The target is the flagellar FliJ protein of Enterococcus rivorum: MGEQVLRKKLLGIAEAQDENRQDIRLQEENIAQLDSIYTQQNQFFNELQGKWQEHELGSYLAEARDELNYCQQKSLELVTDEMEQFLYEKKNLVDQEEKATEELRFFLSAPSDKKEELKDVY

The starting binder is a nanobody (VHH) of 122 residues: QVQLVESGGGLVQAGGSLRLSCAASGSTISNYNMGWYRQAPGKQRELVAVIRTNGVLLYADSVEGRSTISSDNAKNTVYLQLSSLKPEDTAVYYCNAKDPRDRSRGRVIYYWGQGTQVTVSS

Predicted starting complex, target first:
């Protein structure tokens, strides 16, 4: 009875861990893509600045670069915050797995009368 | 495609309790990881609790032991019971639905409610 409940709990945790791993992998890819996009944008603006230093467009270029830096900052905050949430979930699921595994191991190793006592406490 | 409406917020004294509700329409909640998040003025939105499609629960450390997330599939509604409320729990509480498998836009897809205000007075 308690064994079946614990085994079902462990199955549910394993399924949640698989989903969590997929989320983390996807977010790693998104972070890498975001970094690549902003690296290319910075290279583009460095080239423009080198070619058009002292041109009348300099103030517009600086303002555009400031706006892109702001967007980069906000984008990184959003993806990093979501990744931190996924990593928090990963840790939480590992802790749940460890607890449930230890409870199952203890339940299986206890004499029948001790199993009944442990059930009553919980 | 799923629409979420939160309710049950309000003013409550410290030490009190509230039950928040999240009524869903357009799809069944059993297909989603359902979550509660909160955002206090000037702070980032933070996770409060999640109930996954397979029944695995997650709670933020800040509310563990004083909150319970549950669902009623017949009413297509998710609940968050908060107890031992503190002034620090004052926030807008948001319900969300996360499709555990839909990555069609290269990202995790969430559907959000409009939020319900919870205010805890000392």
């Amino acid at each position: 009875m308690g064994e079946q409940v614990l085994r079902k709990k462990l199955l549910g945790i394993a399924e949640a861990q698989d989903e969590n791993r997929q989320d983390i992998r996807l977010q790693e890819e998104n972070i890498a893509q975001l970094d690549s996009i902003y690296t290319q944008q910075n290279q583009f603006f460095n080239e423009l600045q080198g070619k058009w230093q002292e041109h009348e467009l300099g103030s517009y270029l600086a303002e555009a670069r400031d706006e892109l830096n702001y967007c980069q900052q906000k984008s990184l905050e959003l993806v990093t915050d979501e990744m931190e949430q996924f990593l928090y979930e990963k840790k939480n699921l590992v802790d749940q797995e460890e607890k449930a595994t230890e409870e199952l191991r203890f339940f299986l190793s206890a004499p029948s009368d001790k199993k009944e006592e442990l059930k009553d406490v919980y | 495609q799923v629409q979420l409406v939160e309710s049950g917020g309000g003013l409550v004294q410290a030490g009190g309790s509230l039950r928040l509700s999240c009524a869903a329409s357009g799809s069944t909640i059993s297909n989603y990881n359902m979550g509660w998040y909160r955002q206090a003025p000037g702070k980032q939105r933070e996770l409060v609790a999640v109930i996954r499609t397979n029944g695995v629960l997650l709670y933020a450390d800040s509310v563990e032991g004083r909150s319970t997330i549950s669902s009623d599939n017949a009413k297509n509604t998710v609940y968050l019971q908060l107890s031992s409320l503190k002034p620090e729990d004052t926030a807008v509480y948001y319900c969300n639905a996360k499709d555990p498998r839909d990555r069609s836009r290269g990202r995790v897809i969430y559907y959000w409610g409009q939020g319900t205000q919870v205010t805890v007075s000392s």

The site is helical and rich in acidic residues, including the target's Glu19, Asp23 and Glu89, with nonpolar surface from Ile13, Ala16, Leu26 and Phe86. The nanobody meets it mainly through its CDR2 and CDR3 loops. Numbering is sequential along each chain and follows no antibody scheme. All structures and binding effects described here are computed, not measured. Each mutant is made from and compared with the best design so far, called the parent sequence.

## Mutant 1: p.Val56Leu

In the binder's CDR2, Val56 rests against target Gly12 and Ile13. Lengthening it to leucine is predicted to be neutral, and the parent sequence stays as it is. Leu56 keeps the contact with Ile13 but not Gly12, so the extra carbon seems to add nothing useful.

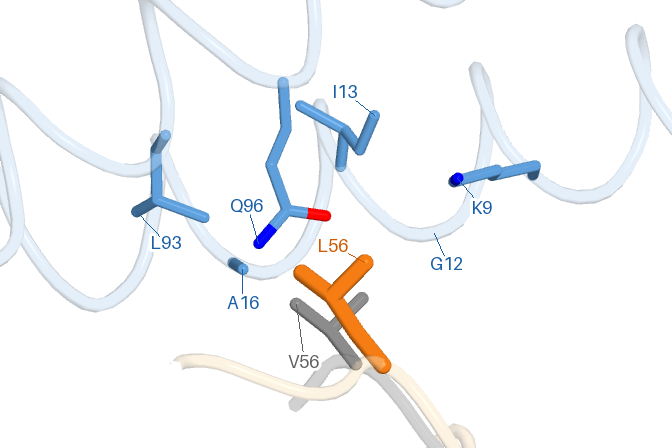
The p.Val56Leu edit, with the old side chain in gray, the new one in orange and target residues, including Gly12 and Ile13, in blue. Here and below, any dashes link polar atoms that lie close in one sampled model; some don't hold up in repeat predictions, and the text doesn't count them.

## Mutant 2: p.Leu57Pro

Binder Leu57 hydrogen-bonds to target Gln96 through its backbone. Proline here is predicted to be highly deleterious, and no reliable binding arrangement emerges. Proline lacks an amide hydrogen and restricts the backbone, either of which could disrupt this part of CDR2.

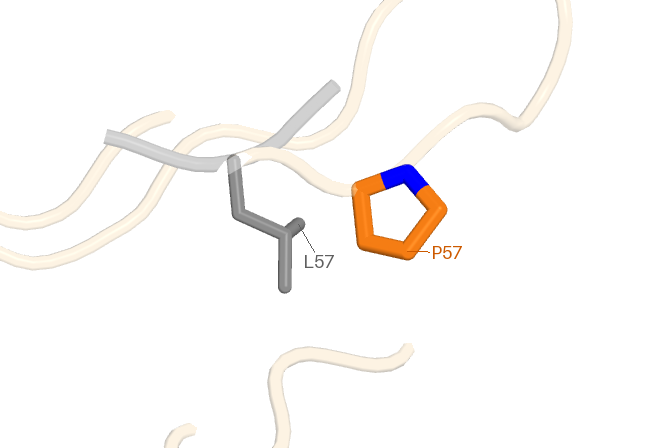
The p.Leu57Pro edit, with no target residue near enough to be drawn.

## Mutant 3: p.Arg107Ile

Arg107, in the binder's CDR3, only grazes target Leu26 and Asn30. The isoleucine mutant is a better predicted binder and becomes the parent sequence. Ile107 touches the same residues just as lightly, so the contacts do not explain the gain. A branched side chain may help shape the loop.

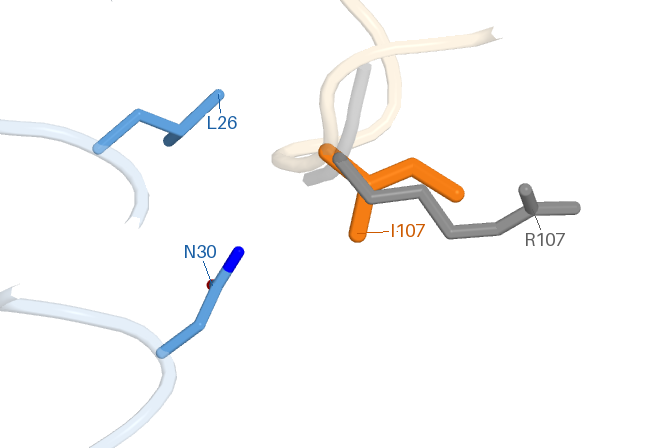
The p.Arg107Ile edit beside target Leu26 and Asn30.

## Mutant 4: p.Asn54Glu + p.Ile107Leu

Binder Asn54 lies against target Gly12, hydrogen-bonding to its backbone and to target Glu15, while binder Ile107 brushes target Leu26 and Asn30. Together the edits are predicted to diminish binding sharply. The nanobody docks differently, with Glu54 just reaching target Tyr88 and Leu107 making no lasting contact. Repulsion between the new carboxylate and Glu15 is plausible, although neither edit is tested alone.

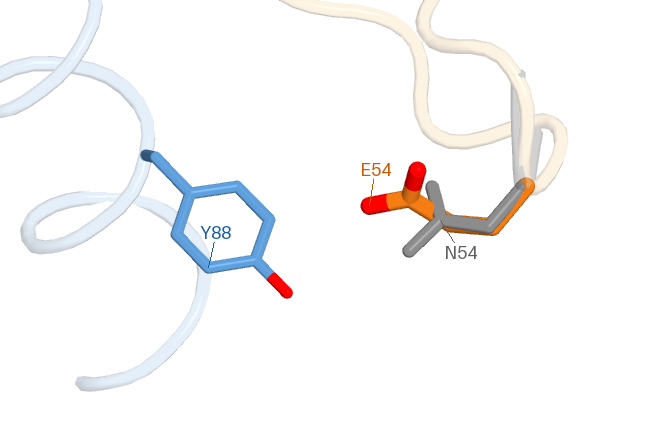
The p.Asn54Glu edit near target Tyr88, with the old binder laid onto the new pose.

## Mutant 5: p.Arg103Ser

Arg103 of CDR3 forms a salt bridge with the target's Asp23, hydrogen-bonds to its Glu19 backbone and leans on its Leu26. Serine makes a far poorer predicted binder, which cannot be placed on the target with confidence. It probably lacks both the reach and the charge that these interactions require.

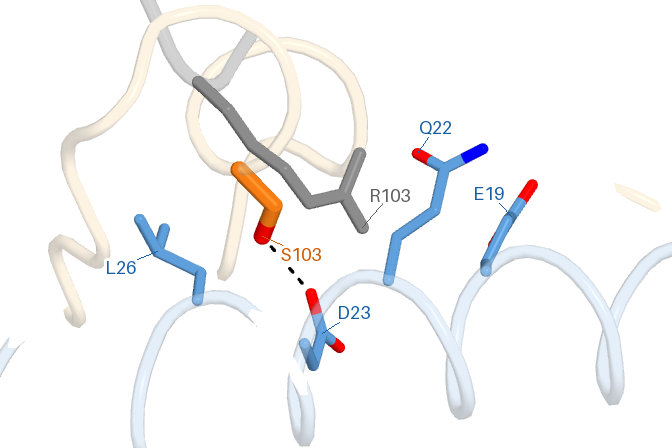
The p.Arg103Ser edit with target Glu19, Gln22, Asp23 and Leu26.

## Mutant 6: p.Arg52Ser

Arg52 of CDR2 touches target Ala16 and forms salt bridges with target Glu19 and Glu89. Shortening it to serine is predicted to be very harmful. The binder adopts another pose, in which Ser52 merely skims target Tyr88. Arginine likely sets the orientation by linking acids from distant parts of the target chain.

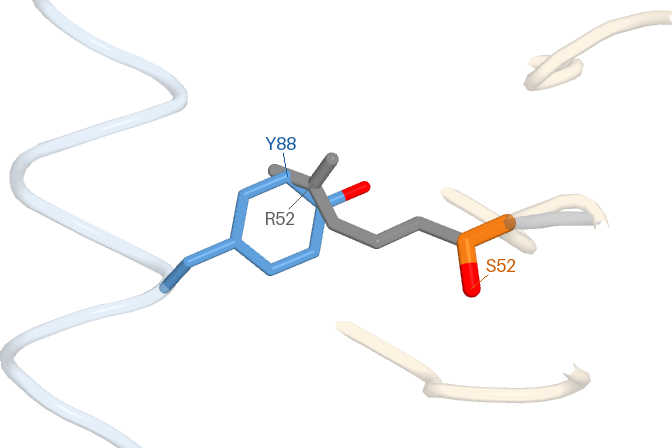
The p.Arg52Ser edit near target Tyr88, with the old binder superimposed on the new pose.

## Mutant 7: p.Ile107Arg + p.Tyr110Leu

Both CDR3 residues make only faint contact, Ile107 with target Leu26 and Asn30, and Tyr110 with target Glu82, Gln85 and Phe86. The pair of edits is predicted to be strongly deleterious.

Arg107 remains peripheral, and Leu110 settles against target Glu82. Binder Tyr37, Leu47 and Leu58 gain contacts with target Glu89, Tyr88 and Leu93, respectively. However, binder Lys98 and Pro100 release target Glu19, and binder Gln44 loses its hydrogen bond to target Asp81. Undoing the helpful edit at 107 probably accounts for part of the decline; the share due to Leu110 is unknown.

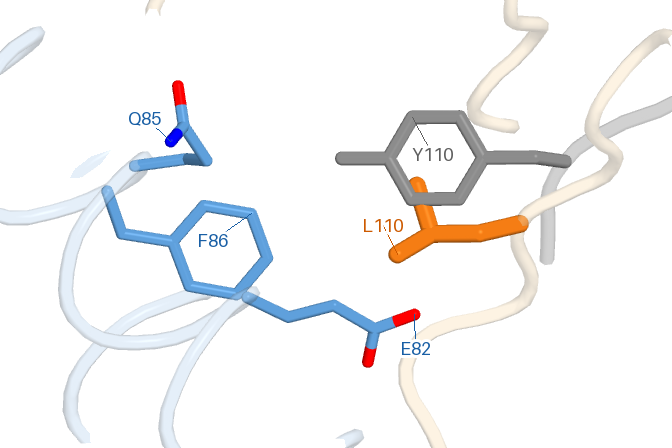
The p.Tyr110Leu edit with target Glu82, Gln85 and Phe86.

## Mutant 8: p.Val56Leu + p.Arg103Met

In the parent sequence, Val56 touches target Gly12, and Arg103 engages target Glu19, Asp23 and Leu26. This mutant is a much poorer predicted binder, with no dependable pose. Because Leu56 is neutral in mutant 1, suspicion falls on Met103, which is long but cannot form a salt bridge.

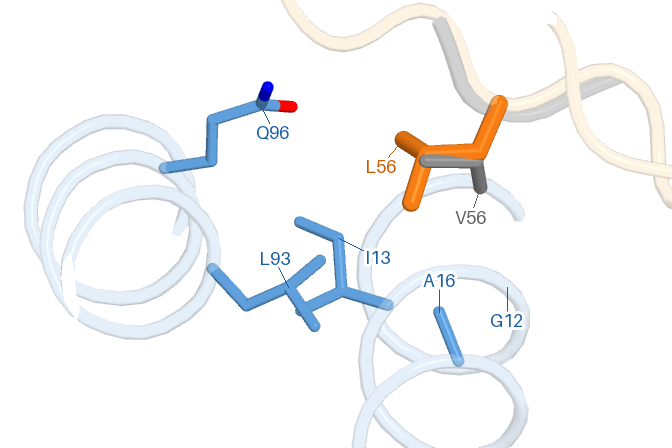
The p.Val56Leu edit among target residues including Gly12, Ile13 and Ala16.

## Mutant 9: p.Arg52Val + p.Lys98Arg

Binder Arg52 pairs with target Glu19 and Glu89, and Lys98 of CDR3 pairs with target Glu19 and Asp23. Changing both is predicted to diminish binding greatly, and the complex has no well-defined arrangement. Given mutant 6, losing Arg52 could be explanation enough, so whether position 98 accepts arginine remains open.

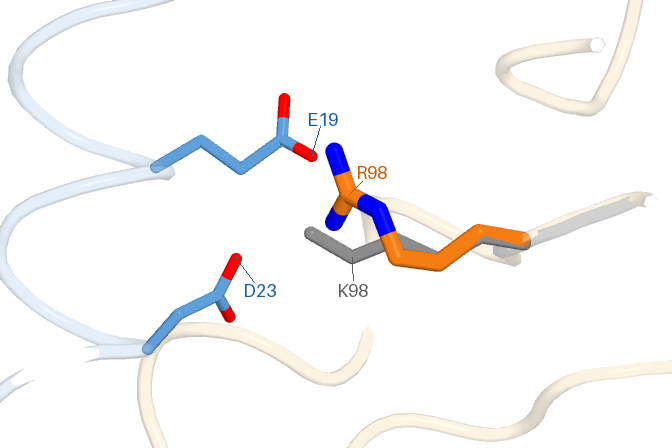
The p.Lys98Arg edit by target Glu19 and Asp23, with the mutant laid onto the earlier pose.

## Mutant 10: p.Val56His + p.Ile107Asn

Binder Val56 sits against target Gly12, and binder Ile107 lightly touches target Leu26 and Asn30. Making both polar is predicted to be severely harmful. No trustworthy pose remains to show why. Histidine may crowd the target helix, or asparagine may alter CDR3.

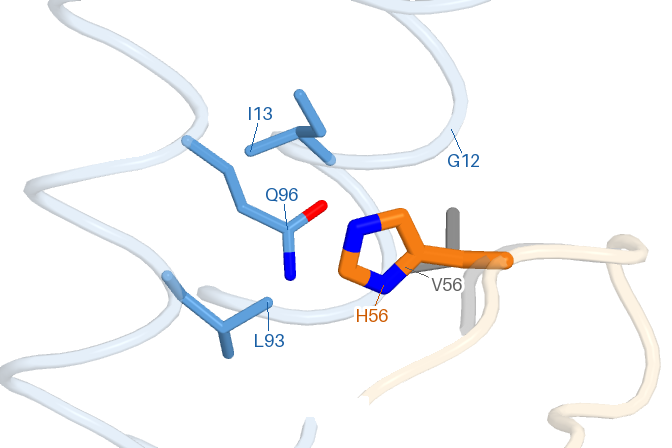
The p.Val56His edit near target Gly12, Ile13, Leu93 and Gln96, with the mutant laid onto the earlier pose.

## Mutant 11: p.Pro100Arg + p.Arg103Glu

In CDR3, Pro100 rests on target Glu19, while Arg103 contacts target Glu19, Asp23 and Leu26. The result is a poorer predicted binder.

Arg100 now forms salt bridges with Glu19 and Asp23, and Glu103 lies against target Gln22. The pose shifts, bringing framework Gln44 and Arg45 to target Tyr88 and Gln85. Among the losses are the salt bridge from binder Arg52 to target Glu89 and the hydrogen bond from binder Asn54 to target Gly12. The new arginine may partly replace the old one, which would explain a milder setback than with Ser103.

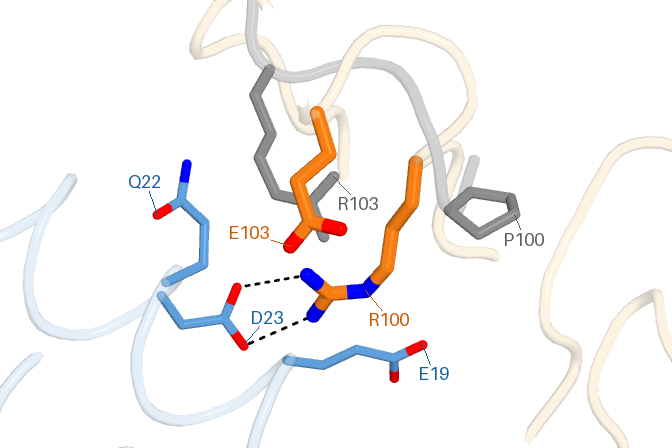
The p.Pro100Arg + p.Arg103Glu edits with target Glu19, Gln22 and Asp23, the old binder laid onto the new pose.

## Mutant 12: p.Arg103Leu

Here a nonpolar side chain replaces the binder arginine that pairs with target Asp23 and touches target Glu19 and Leu26. The edit is predicted to be highly deleterious. Leu103 hardly reaches target Gln22 and Leu26, and binder Lys98 loses its salt bridge to Glu19. Hydrophobic bulk apparently cannot substitute for the charge.

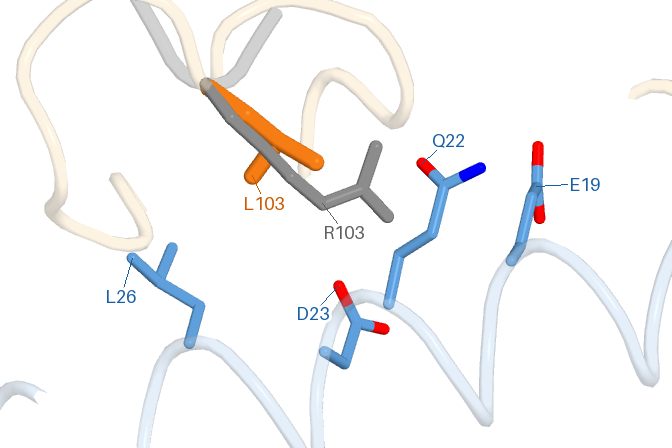
The p.Arg103Leu edit facing target Glu19, Gln22, Asp23 and Leu26.

## Mutant 13: p.Leu57Phe

Binder Leu57 meets the target through a backbone hydrogen bond to Gln96. Phenylalanine is predicted to diminish binding, though less than proline does. The bond survives, leaving the loss unexplained by contacts. The ring may fit less well within the nanobody itself.

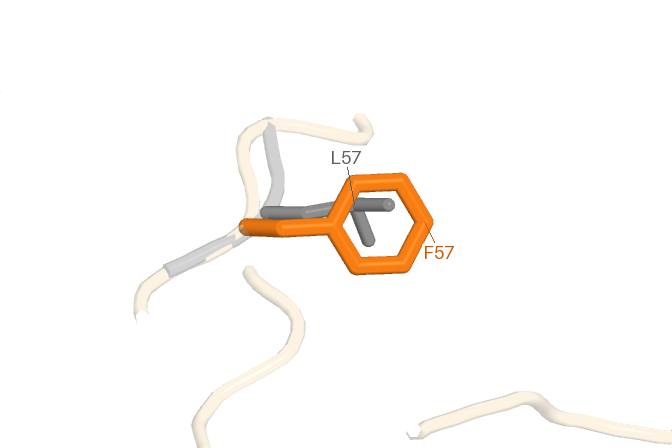
The p.Leu57Phe edit, with no target residue in drawing range.

## Mutant 14: p.Lys98Gln + p.Ile107Tyr

Binder Lys98 forms salt bridges with target Glu19 and Asp23, while binder Ile107 grazes target Leu26 and Asn30. The combination gives a far poorer predicted binder. Gln98 scarcely touches Glu19, and Tyr107 finds no stable partner. Although binder Arg103 gains packing against Glu19, CDR3 residues Pro100, Gly106 and Val108 lose contacts with target Glu19, Asn30 and Asp23, respectively. The missing charge, the bulky tyrosine or both may loosen the loop.

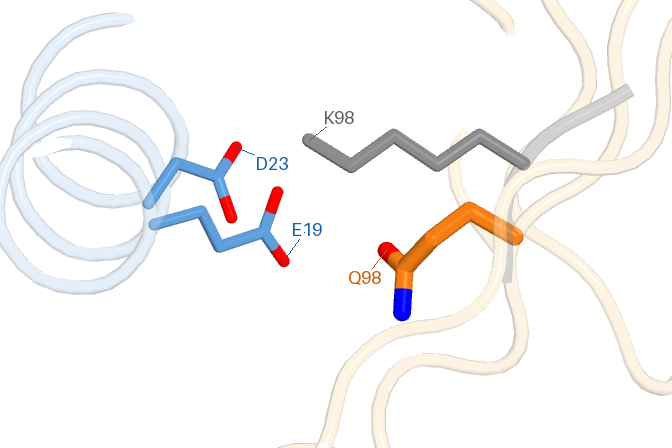
The p.Lys98Gln edit beside target Glu19 and Asp23.

## Mutant 15: p.Leu57Gln + p.Gly106Ser

Both binder residues make backbone hydrogen bonds, Leu57 to target Gln96 and Gly106 to target Asn30. Replacing them is predicted to be very harmful, and no convincing complex results. Glycine may permit a turn that serine resists, but position 57 is also sensitive, so either edit could be responsible.

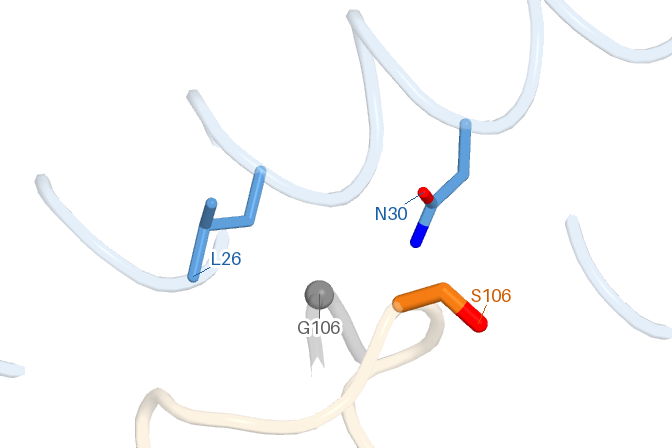
The p.Gly106Ser edit near target Leu26 and Asn30.

## Mutant 16: p.Leu58Tyr + p.Arg105Gly

Leu58 of CDR2 lies against target Glu89 and Asn92, whereas Arg105 of CDR3 has no persistent target contact. These edits are predicted to boost binding, and both join Ile107 in the parent sequence.

Tyr58 keeps the same partners, and Gly105 remains unengaged. Elsewhere, the backbone of binder Leu47 hydrogen-bonds to target Gln85, and binder Tyr110 gains packing and a hydrogen bond with target Glu82. Binder Lys98 and Pro100 let go of target Glu19, and binder Gln44 loses its hydrogen bond to target Asp81. A broader ring or a more flexible loop may seat the nanobody better, but the credit cannot be divided.

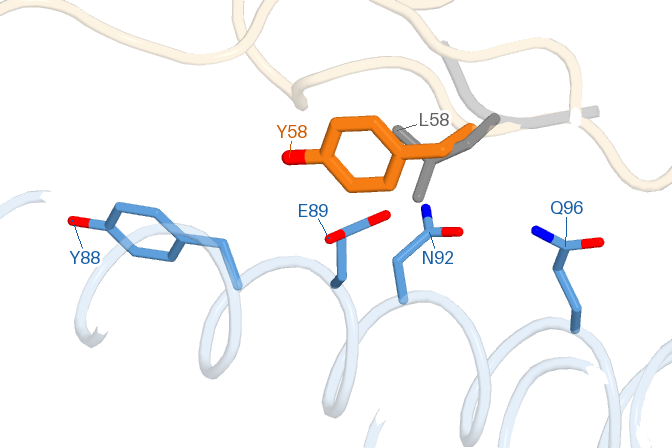
The p.Leu58Tyr edit with target Tyr88, Glu89, Asn92 and Gln96.

## Mutant 17: p.Arg52Lys + p.Lys98Phe

Binder Arg52 still touches target Ala16 and bridges target Glu19 and Glu89, while binder Lys98 now pairs only with target Asp23. This mutant is a much poorer predicted binder and has no reliable pose. Lysine keeps the charge at 52 but may not span both acids as arginine does, and phenylalanine removes a charge beside Asp23. Either could explain the result.

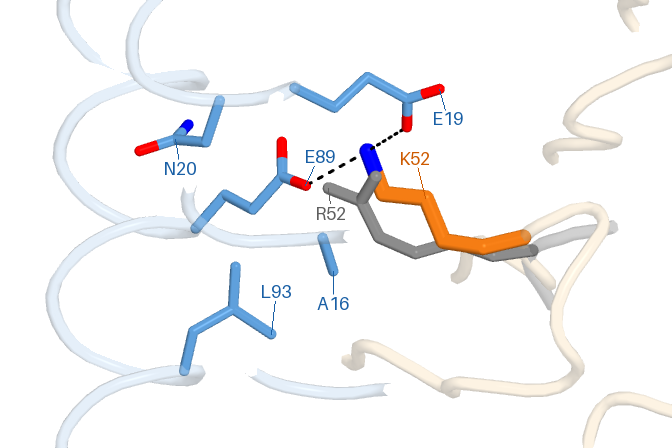
The p.Arg52Lys edit among target residues including Ala16, Glu19 and Glu89.

## The resulting design

The best design is mutant 16, which carries p.Leu58Tyr + p.Arg105Gly + p.Arg107Ile. It is a far better predicted binder than the starting nanobody, although confidence in its modelled interface is only moderate.

Its sequence is: QVQLVESGGGLVQAGGSLRLSCAASGSTISNYNMGWYRQAPGKQRELVAVIRTNGVLYYADSVEGRSTISSDNAKNTVYLQLSSLKPEDTAVYYCNAKDPRDRSGGIVIYYWGQGTQVTVSS

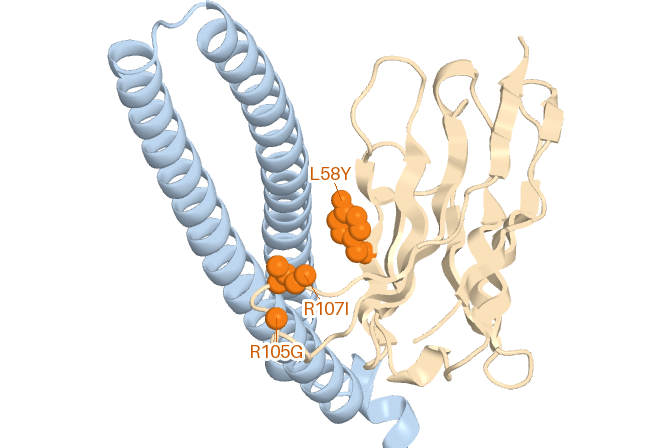
The final complex, with the target in pale blue, the binder in pale orange and the side chains that differ from the start as orange spheres.

## What the target wants

The predictions favor long, positively charged side chains facing the target's Glu19, Asp23 and Glu89. The evidence is clearest for binder Arg52 and Arg103, where single edits are very harmful. Lysine also appears preferred at binder position 98, though it is only ever changed alongside another residue.

Around this charged center, the favored binder has Asn54 for hydrogen bonding, valine or leucine at 56, and Leu57 and Gly106 presenting their backbones to target Gln96 and Asn30. It retains Tyr110 against target Glu82. The predicted gains come from outside the salt bridges, through isoleucine at 107 and the combination of tyrosine at 58 with glycine at 105.

The predictions argue against removing the binder's central positive charges or placing proline or phenylalanine at 57. Less certainly, because the evidence comes from paired edits, they disfavor an acid at 54 and polar residues at 56 and 107. Even on this acidic surface, arginine seems valuable chiefly where it reaches a partner, since the best design does without it at both 105 and 107.